Designing a minibinder for a Sutterella PTS EIIA domain

The target is a PTS EIIA type-2 domain-containing protein from Sutterella.

Target sequence: MNKLSTYITLEAVRLDLNLSSLKRLFEEAGLALESAYGIPHDEAFTALNERERLGSTALGFGCAVPHARLTGLEEPAVVLLRTLEPLKVPSPDKTGAQLFIVILAPEDGADDHLELLRETAELFSDAEARETLLKASTPVEVCEFLTHWETAQTAAAQ

Starting binder sequence: DEEKESLKIEVKRLIIEIKSAIAQLEEMIKEGSSSKEIEKLRLVIVLKLIELKDIVFENGDDSEEIKEEVQGLEEEVEKIVEKRDEEERRRR

Here is the predicted structure of the unmutated complex.
Amino acid sequence: MNKLSTYITLEAVRLDLNLSSLKRLFEEAGLALESAYGIPHDEAFTALNERERLGSTALGFGCAVPHARLTGLEEPAVVLLRTLEPLKVPSPDKTGAQLFIVILAPEDGADDHLELLRETAELFSDAEARETLLKASTPVEVCEFLTHWETAQTAAAQ
Amino acid sequence: DEEKESLKIEVKRLIIEIKSAIAQLEEMIKEGSSSKEIEKLRLVIVLKLIELKDIVFENGDDSEEIKEEVQGLEEEVEKIVEKRDEEERRRR
Repeated sequence: MNKLSTYITLEAVRLDLNLSSLKRLFEEAGLALESAYGIPHDEAFTALNERERLGSTALGFGCAVPHARLTGLEEPAVVLLRTLEPLKVPSPDKTGAQLFIVILAPEDGADDHLELLRETAELFSDAEARETLLKASTPVEVCEFLTHWETAQTAAAQ
Repeated sequence: DEEKESLKIEVKRLIIEIKSAIAQLEEMIKEGSSSKEIEKLRLVIVLKLIELKDIVFENGDDSEEIKEEVQGLEEEVEKIVEKRDEEERRRR
């Protein structure tokens, strides 16, 4: 079982967001993180916004992995957001970003969030996974897909 | 200072990994590997660049030479992706 599905609950999935800027995305991410996990939304927003100033987290394929460390967290917190239209953000293939997996990590948990970032990149490298996530109608569909999705490491072992 | 030296070693290791992956990506494109395989490796490279940028910027500006190398690697990947995307559009 992949790690992403263990961190992304129904409350952590936001689809069809009608917004046009990355700051608005981070505001929505903060609200989702607060609703799902009780993390103060203004602290989440600030951490994400400050990290983005250090460099883009867009991966290409219309996908991005916004992430930041947050003081006071004991474990990573993850939300998945999808916008109605791709946001114009710097990206390596100029596709902007429409799918976002947002990760907050503890200050002292250096390696845990790296595994989530690697899994996220692997998920978004799978064209069928991207298409499924873009077409999903409900958060339940997203969570069910993630639960059954296999990493390349797990698939190779079979 | 030991923490600083350990991070410099990790950064250099990661740069070597990125350079190796870029060379592999170029080879796969030359060999005509599937678009799926090429996109998978490109994404791994982009993620490693993101991780590298996190390490470099979290530790301040004492690695100016490394910052320039990171920027160069990002530009190299962008040019490879751009060339591949143009080629795919022509085939359509």

All structures and binding outcomes here are computational predictions, and none has been measured by experiment.

What happens when L47Y and D54T are made together in the binder's second helix? The variant scores below the starting design, which remains the current lead. L47 rests against target L117, R118 and A121, whereas tyrosine misses L117. Threonine still hydrogen-bonds to target H67, but offers target R51 only a hydrogen bond where aspartate forms a salt bridge. Either the poorer packing or the lost charge could be responsible.

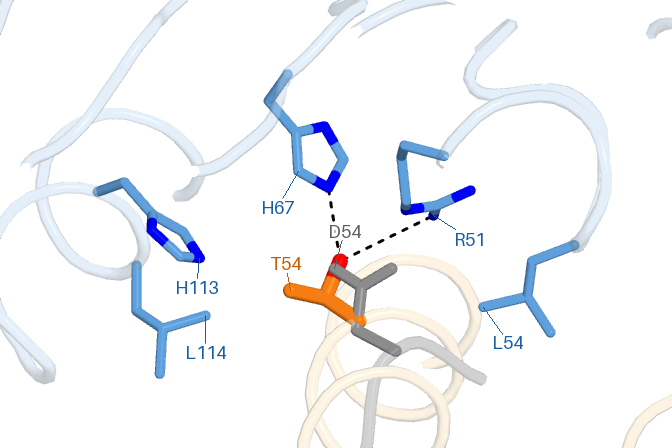
D54T near target R51, L54 and H67, with the old side chain in gray, the new one in orange and target residues in blue. The close-ups each come from a single predicted structure, whose polar contacts are dashed; the text goes by what most predictions agree on, which may be fewer bonds.

How does E82L, in the third helix, compare? Predicted affinity is about the same, and the mutation is not kept. Leucine gives up the salt bridge to target K94 and finds no lasting contact in its place, so that charge pair seems to contribute little.

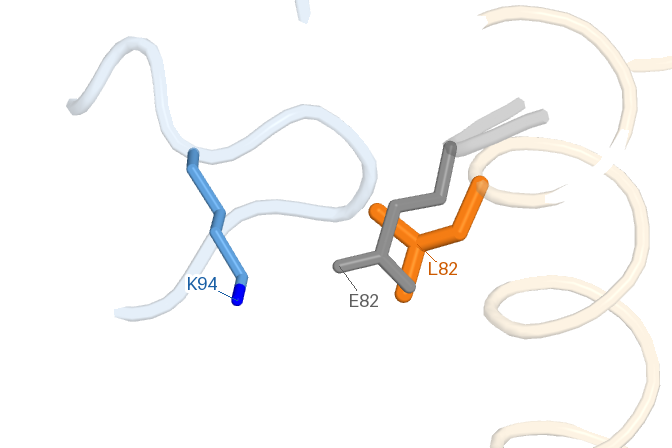
E82L beside target K94.

What about pairing R42A with D54Q? Predicted affinity decreases sharply, and the binder cannot be placed reliably on the target. In the current lead, R42 hydrogen-bonds to the backbone of target L59, lies against F61 and pairs with D93, all beyond alanine's reach. Glutamine lacks the charge that D54 presents to target R51. Both mutations remove a salt bridge, and their effects cannot be separated.

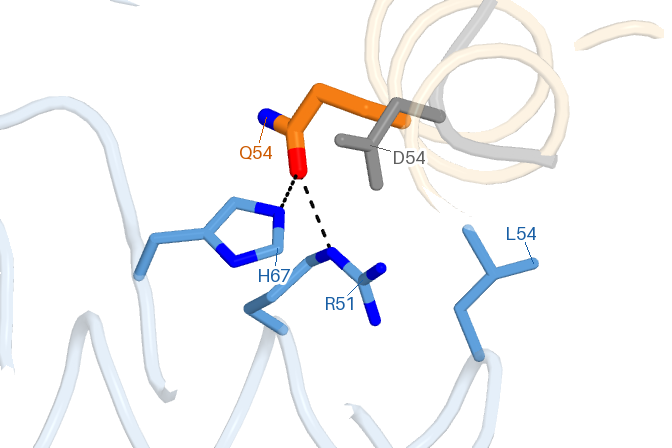
D54Q with target R51, L54 and H67.

Where does the combination of E51R and E82D land? It scores level with the current lead and is set aside. Binder E51 touches target L114 and pairs with R118; arginine instead pairs with target D111, while approaching the like charge of R69. The shorter D82 no longer holds target K94, and binder L43 and L47 shed some packing. The new salt bridge may offset these losses, or they may simply be minor.

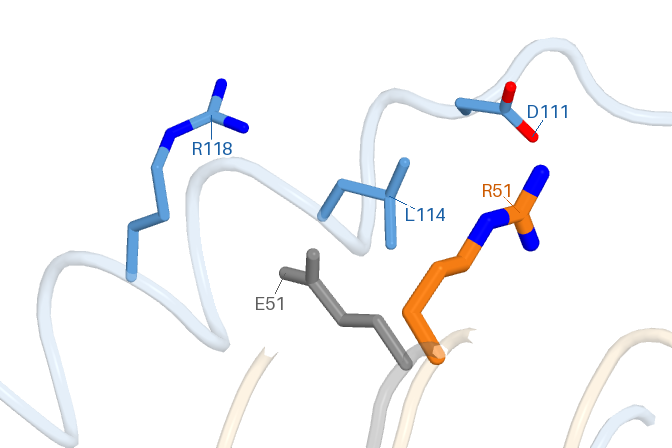
E51R among target D111, L114 and R118.

How does the binder respond to E39R with L47N? This variant scores far below the current lead, with no dependable bound structure. E39 normally lies against target F61 and pairs with R130, so an arginine there would face another positive charge. Asparagine puts a short polar group where leucine covers target L117, R118 and A121. Either mismatch could explain the result.

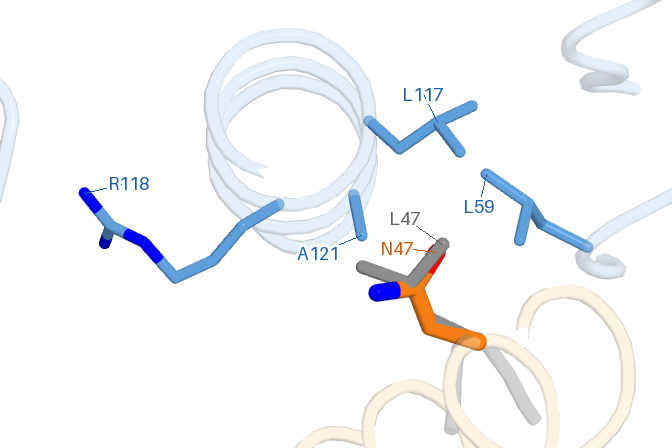
L47N with target L59, L117, R118 and A121.

What does I50K do on its own? It brings a large decrease in predicted affinity, and the model settles on no convincing binding position. I50 packs against T57 in the target loop that also carries L59 and F61. Lysine probably puts a charge where it cannot be well solvated, and the nearby target R51 may repel it.

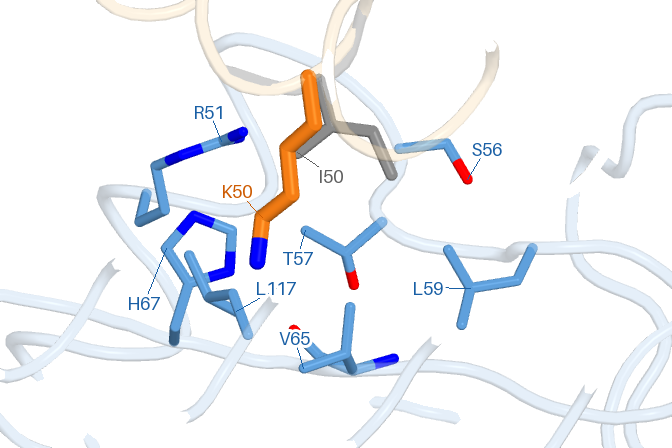
I50K laid onto the earlier design's pose, with target R51, T57, L59 and H67.

And E51Q alone? Predicted affinity hardly moves, so the starting design stays in the lead. Glutamine keeps neither the contact with target L114 nor the salt bridge to R118. Together with the arginine variant, this suggests that the binder depends little on the charge at position 51.

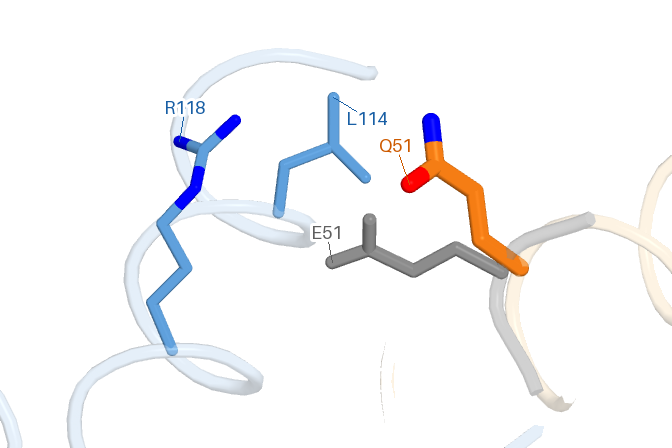
E51Q near target L114 and R118.

What follows from L43V, one carbon shorter? Predicted affinity increases greatly, and this variant becomes the current lead. Valine touches the same target residues as leucine, namely L59, F61, A121 and S125, while binder E51 loses its contact with target L114. These contacts do not explain the gain. One possibility is that a compact side chain fits more comfortably between the target's loop and helix.

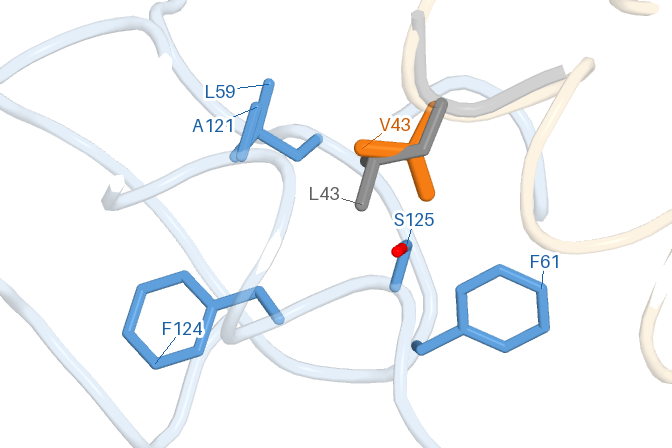
L43V surrounded by target L59, F61, A121, F124 and S125.

With V43 in place, how do I50L and E51Q fare together? They score far below the current lead and are dropped. Leucine still meets target T57, while glutamine loses the R118 salt bridge and only grazes target L114. Because E51Q alone changed little in the starting design, I50L is the likelier cause, though it is not tested separately. Isoleucine branches closer to the backbone than leucine, and that shape may matter here.

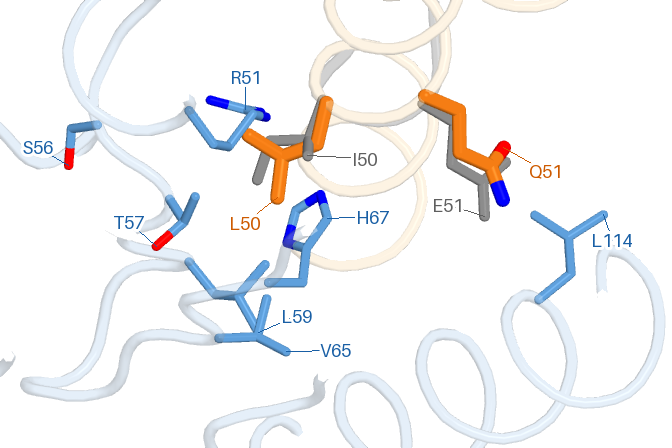
I50L and E51Q with target R51, T57, L59, H67 and L114.

What is the effect of F57H plus D85Q? The pair scores above the current lead, and both mutations are carried forward. Histidine preserves the ring packing that phenylalanine has with target L54. In the third helix, D85 has no lasting partner, but glutamine hydrogen-bonds to the backbone of target D93. That bond, and the removal of a negative charge near an acidic residue, could account for the gain, although histidine may also contribute.

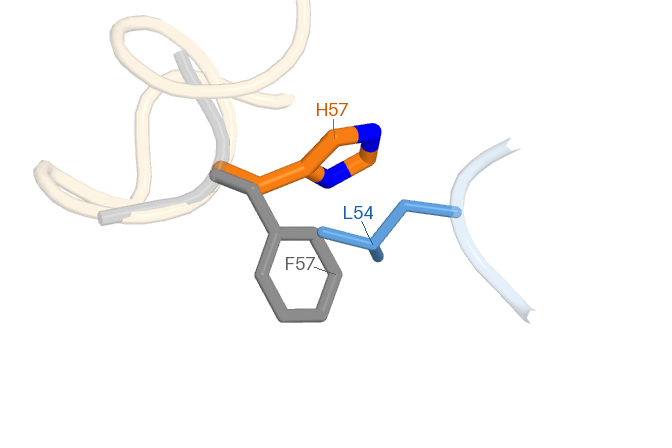
F57H next to target L54.

How does I50E compare with this new lead? Predicted affinity falls steeply, and no trustworthy complex emerges. Glutamate replaces the hydrocarbon that rests on target T57 with a charged group. Since lysine also does badly, the sign of the charge seems not to be the issue; the leucine variant further hints that this site needs a particular nonpolar shape.

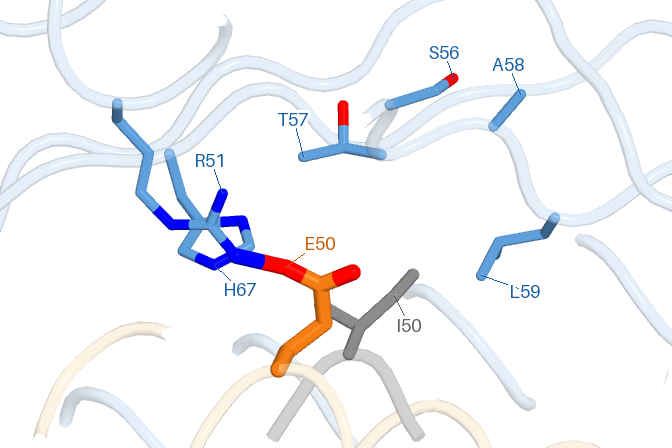
I50E with target R51, S56, T57, L59 and H67.

What comes of R90A, near the binder's C-terminus? The variant scores about even with the current lead and is not adopted. Neither arginine nor alanine engages the target consistently, which fits a position outside the interface.

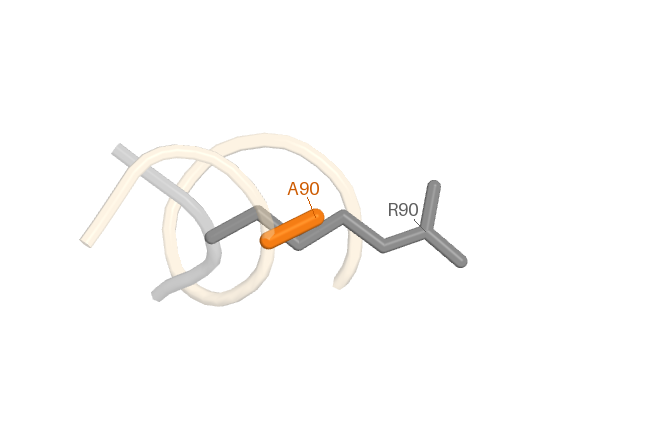
R90A, with no target residue close enough to be drawn.

And R84N, earlier in the same helix? Predicted affinity is essentially unchanged, as is the current lead. Neither side chain has a regular partner on the target. Binder R42 loses its packing against target D93, apparently at little cost.

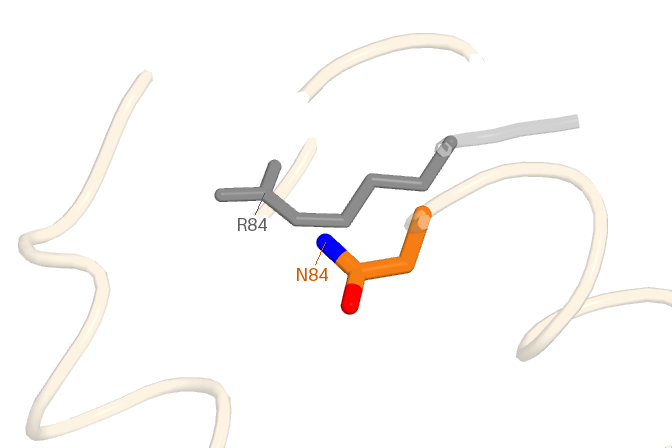
R84N, with no target residue near enough to appear.

What happens with V46M and E74K? The variant scores much like the current lead and is not retained. Methionine covers target L59 and P92 just as valine does, suggesting room for a longer nonpolar chain. Binder position 74 makes no persistent target contact with either charge, and R42 again loses its packing on target D93.

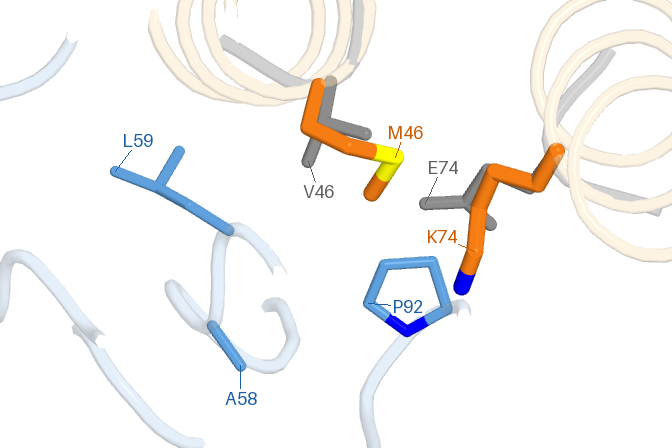
V46M and E74K, with target A58, L59 and P92.

How does K40H combined with V43T turn out? There is no clear shift in predicted affinity, so neither is kept. K40 lies against target S125, whereas histidine only brushes S125 and E122. Threonine retains target L59, A121 and S125 but loses F61. It is nearly valine's shape, which supports the idea that compactness matters more than strict hydrophobicity at position 43.

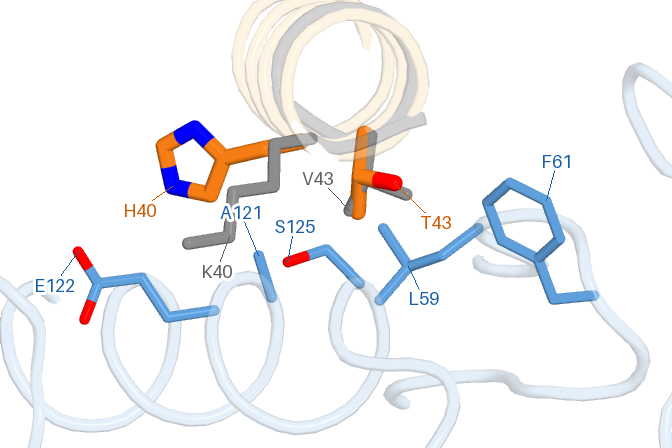
V43T and K40H with target L59, F61, A121, E122 and S125.

What does shortening a glutamate through E58D do? The variant and the current lead score alike, and E58 stays. Aspartate keeps the charge but not the salt bridge to target R69, presumably for lack of reach. That pairing appears dispensable.

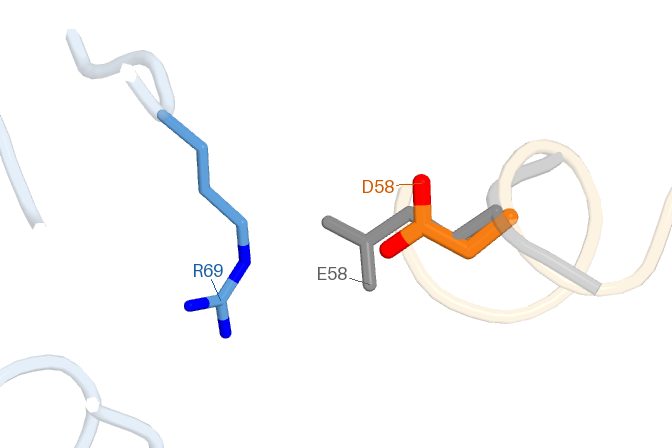
E58D beside target R69.

The best design overall carries L43V, F57H and D85Q. It scores far above the starting design, and its interface is predicted with confidence.

Final binder sequence: DEEKESLKIEVKRLIIEIKSAIAQLEEMIKEGSSSKEIEKLRVVIVLKLIELKDIVHENGDDSEEIKEEVQGLEEEVEKIVEKRQEEERRRR

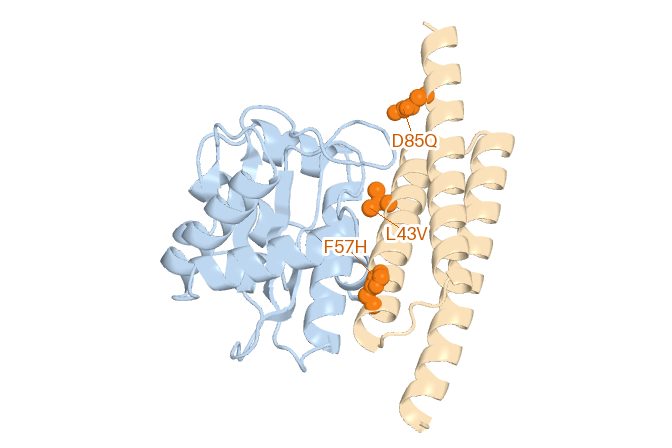
The whole final complex, with the target in pale blue, the binder in pale orange and the side chains of L43V, F57H and D85Q as orange spheres.

The predictions favor a binder whose second helix lays nonpolar side chains along the target's T57–F61 loop and L117–S125 helix. Binder position 43 is best served by a compact residue such as valine, and position 50 by isoleucine against target T57; charges there, and probably leucine, are to be avoided. Position 46 appears to accept valine or methionine over target L59 and P92. Leucine is the safest choice at 47, since the variants with tyrosine or asparagine score lower, though each carries a second mutation.

Around this core, the models favor keeping binder E39 opposite target R130, R42 against target F61 and D93, and D54 with target R51 and H67, although none is tested alone. They also favor binder H57 on target L54 together with Q85 at the backbone of target D93. The salt bridges from binder positions 51, 58 and 82 look optional, and the changes tried at 40, 74, 84 and 90 make little predicted difference.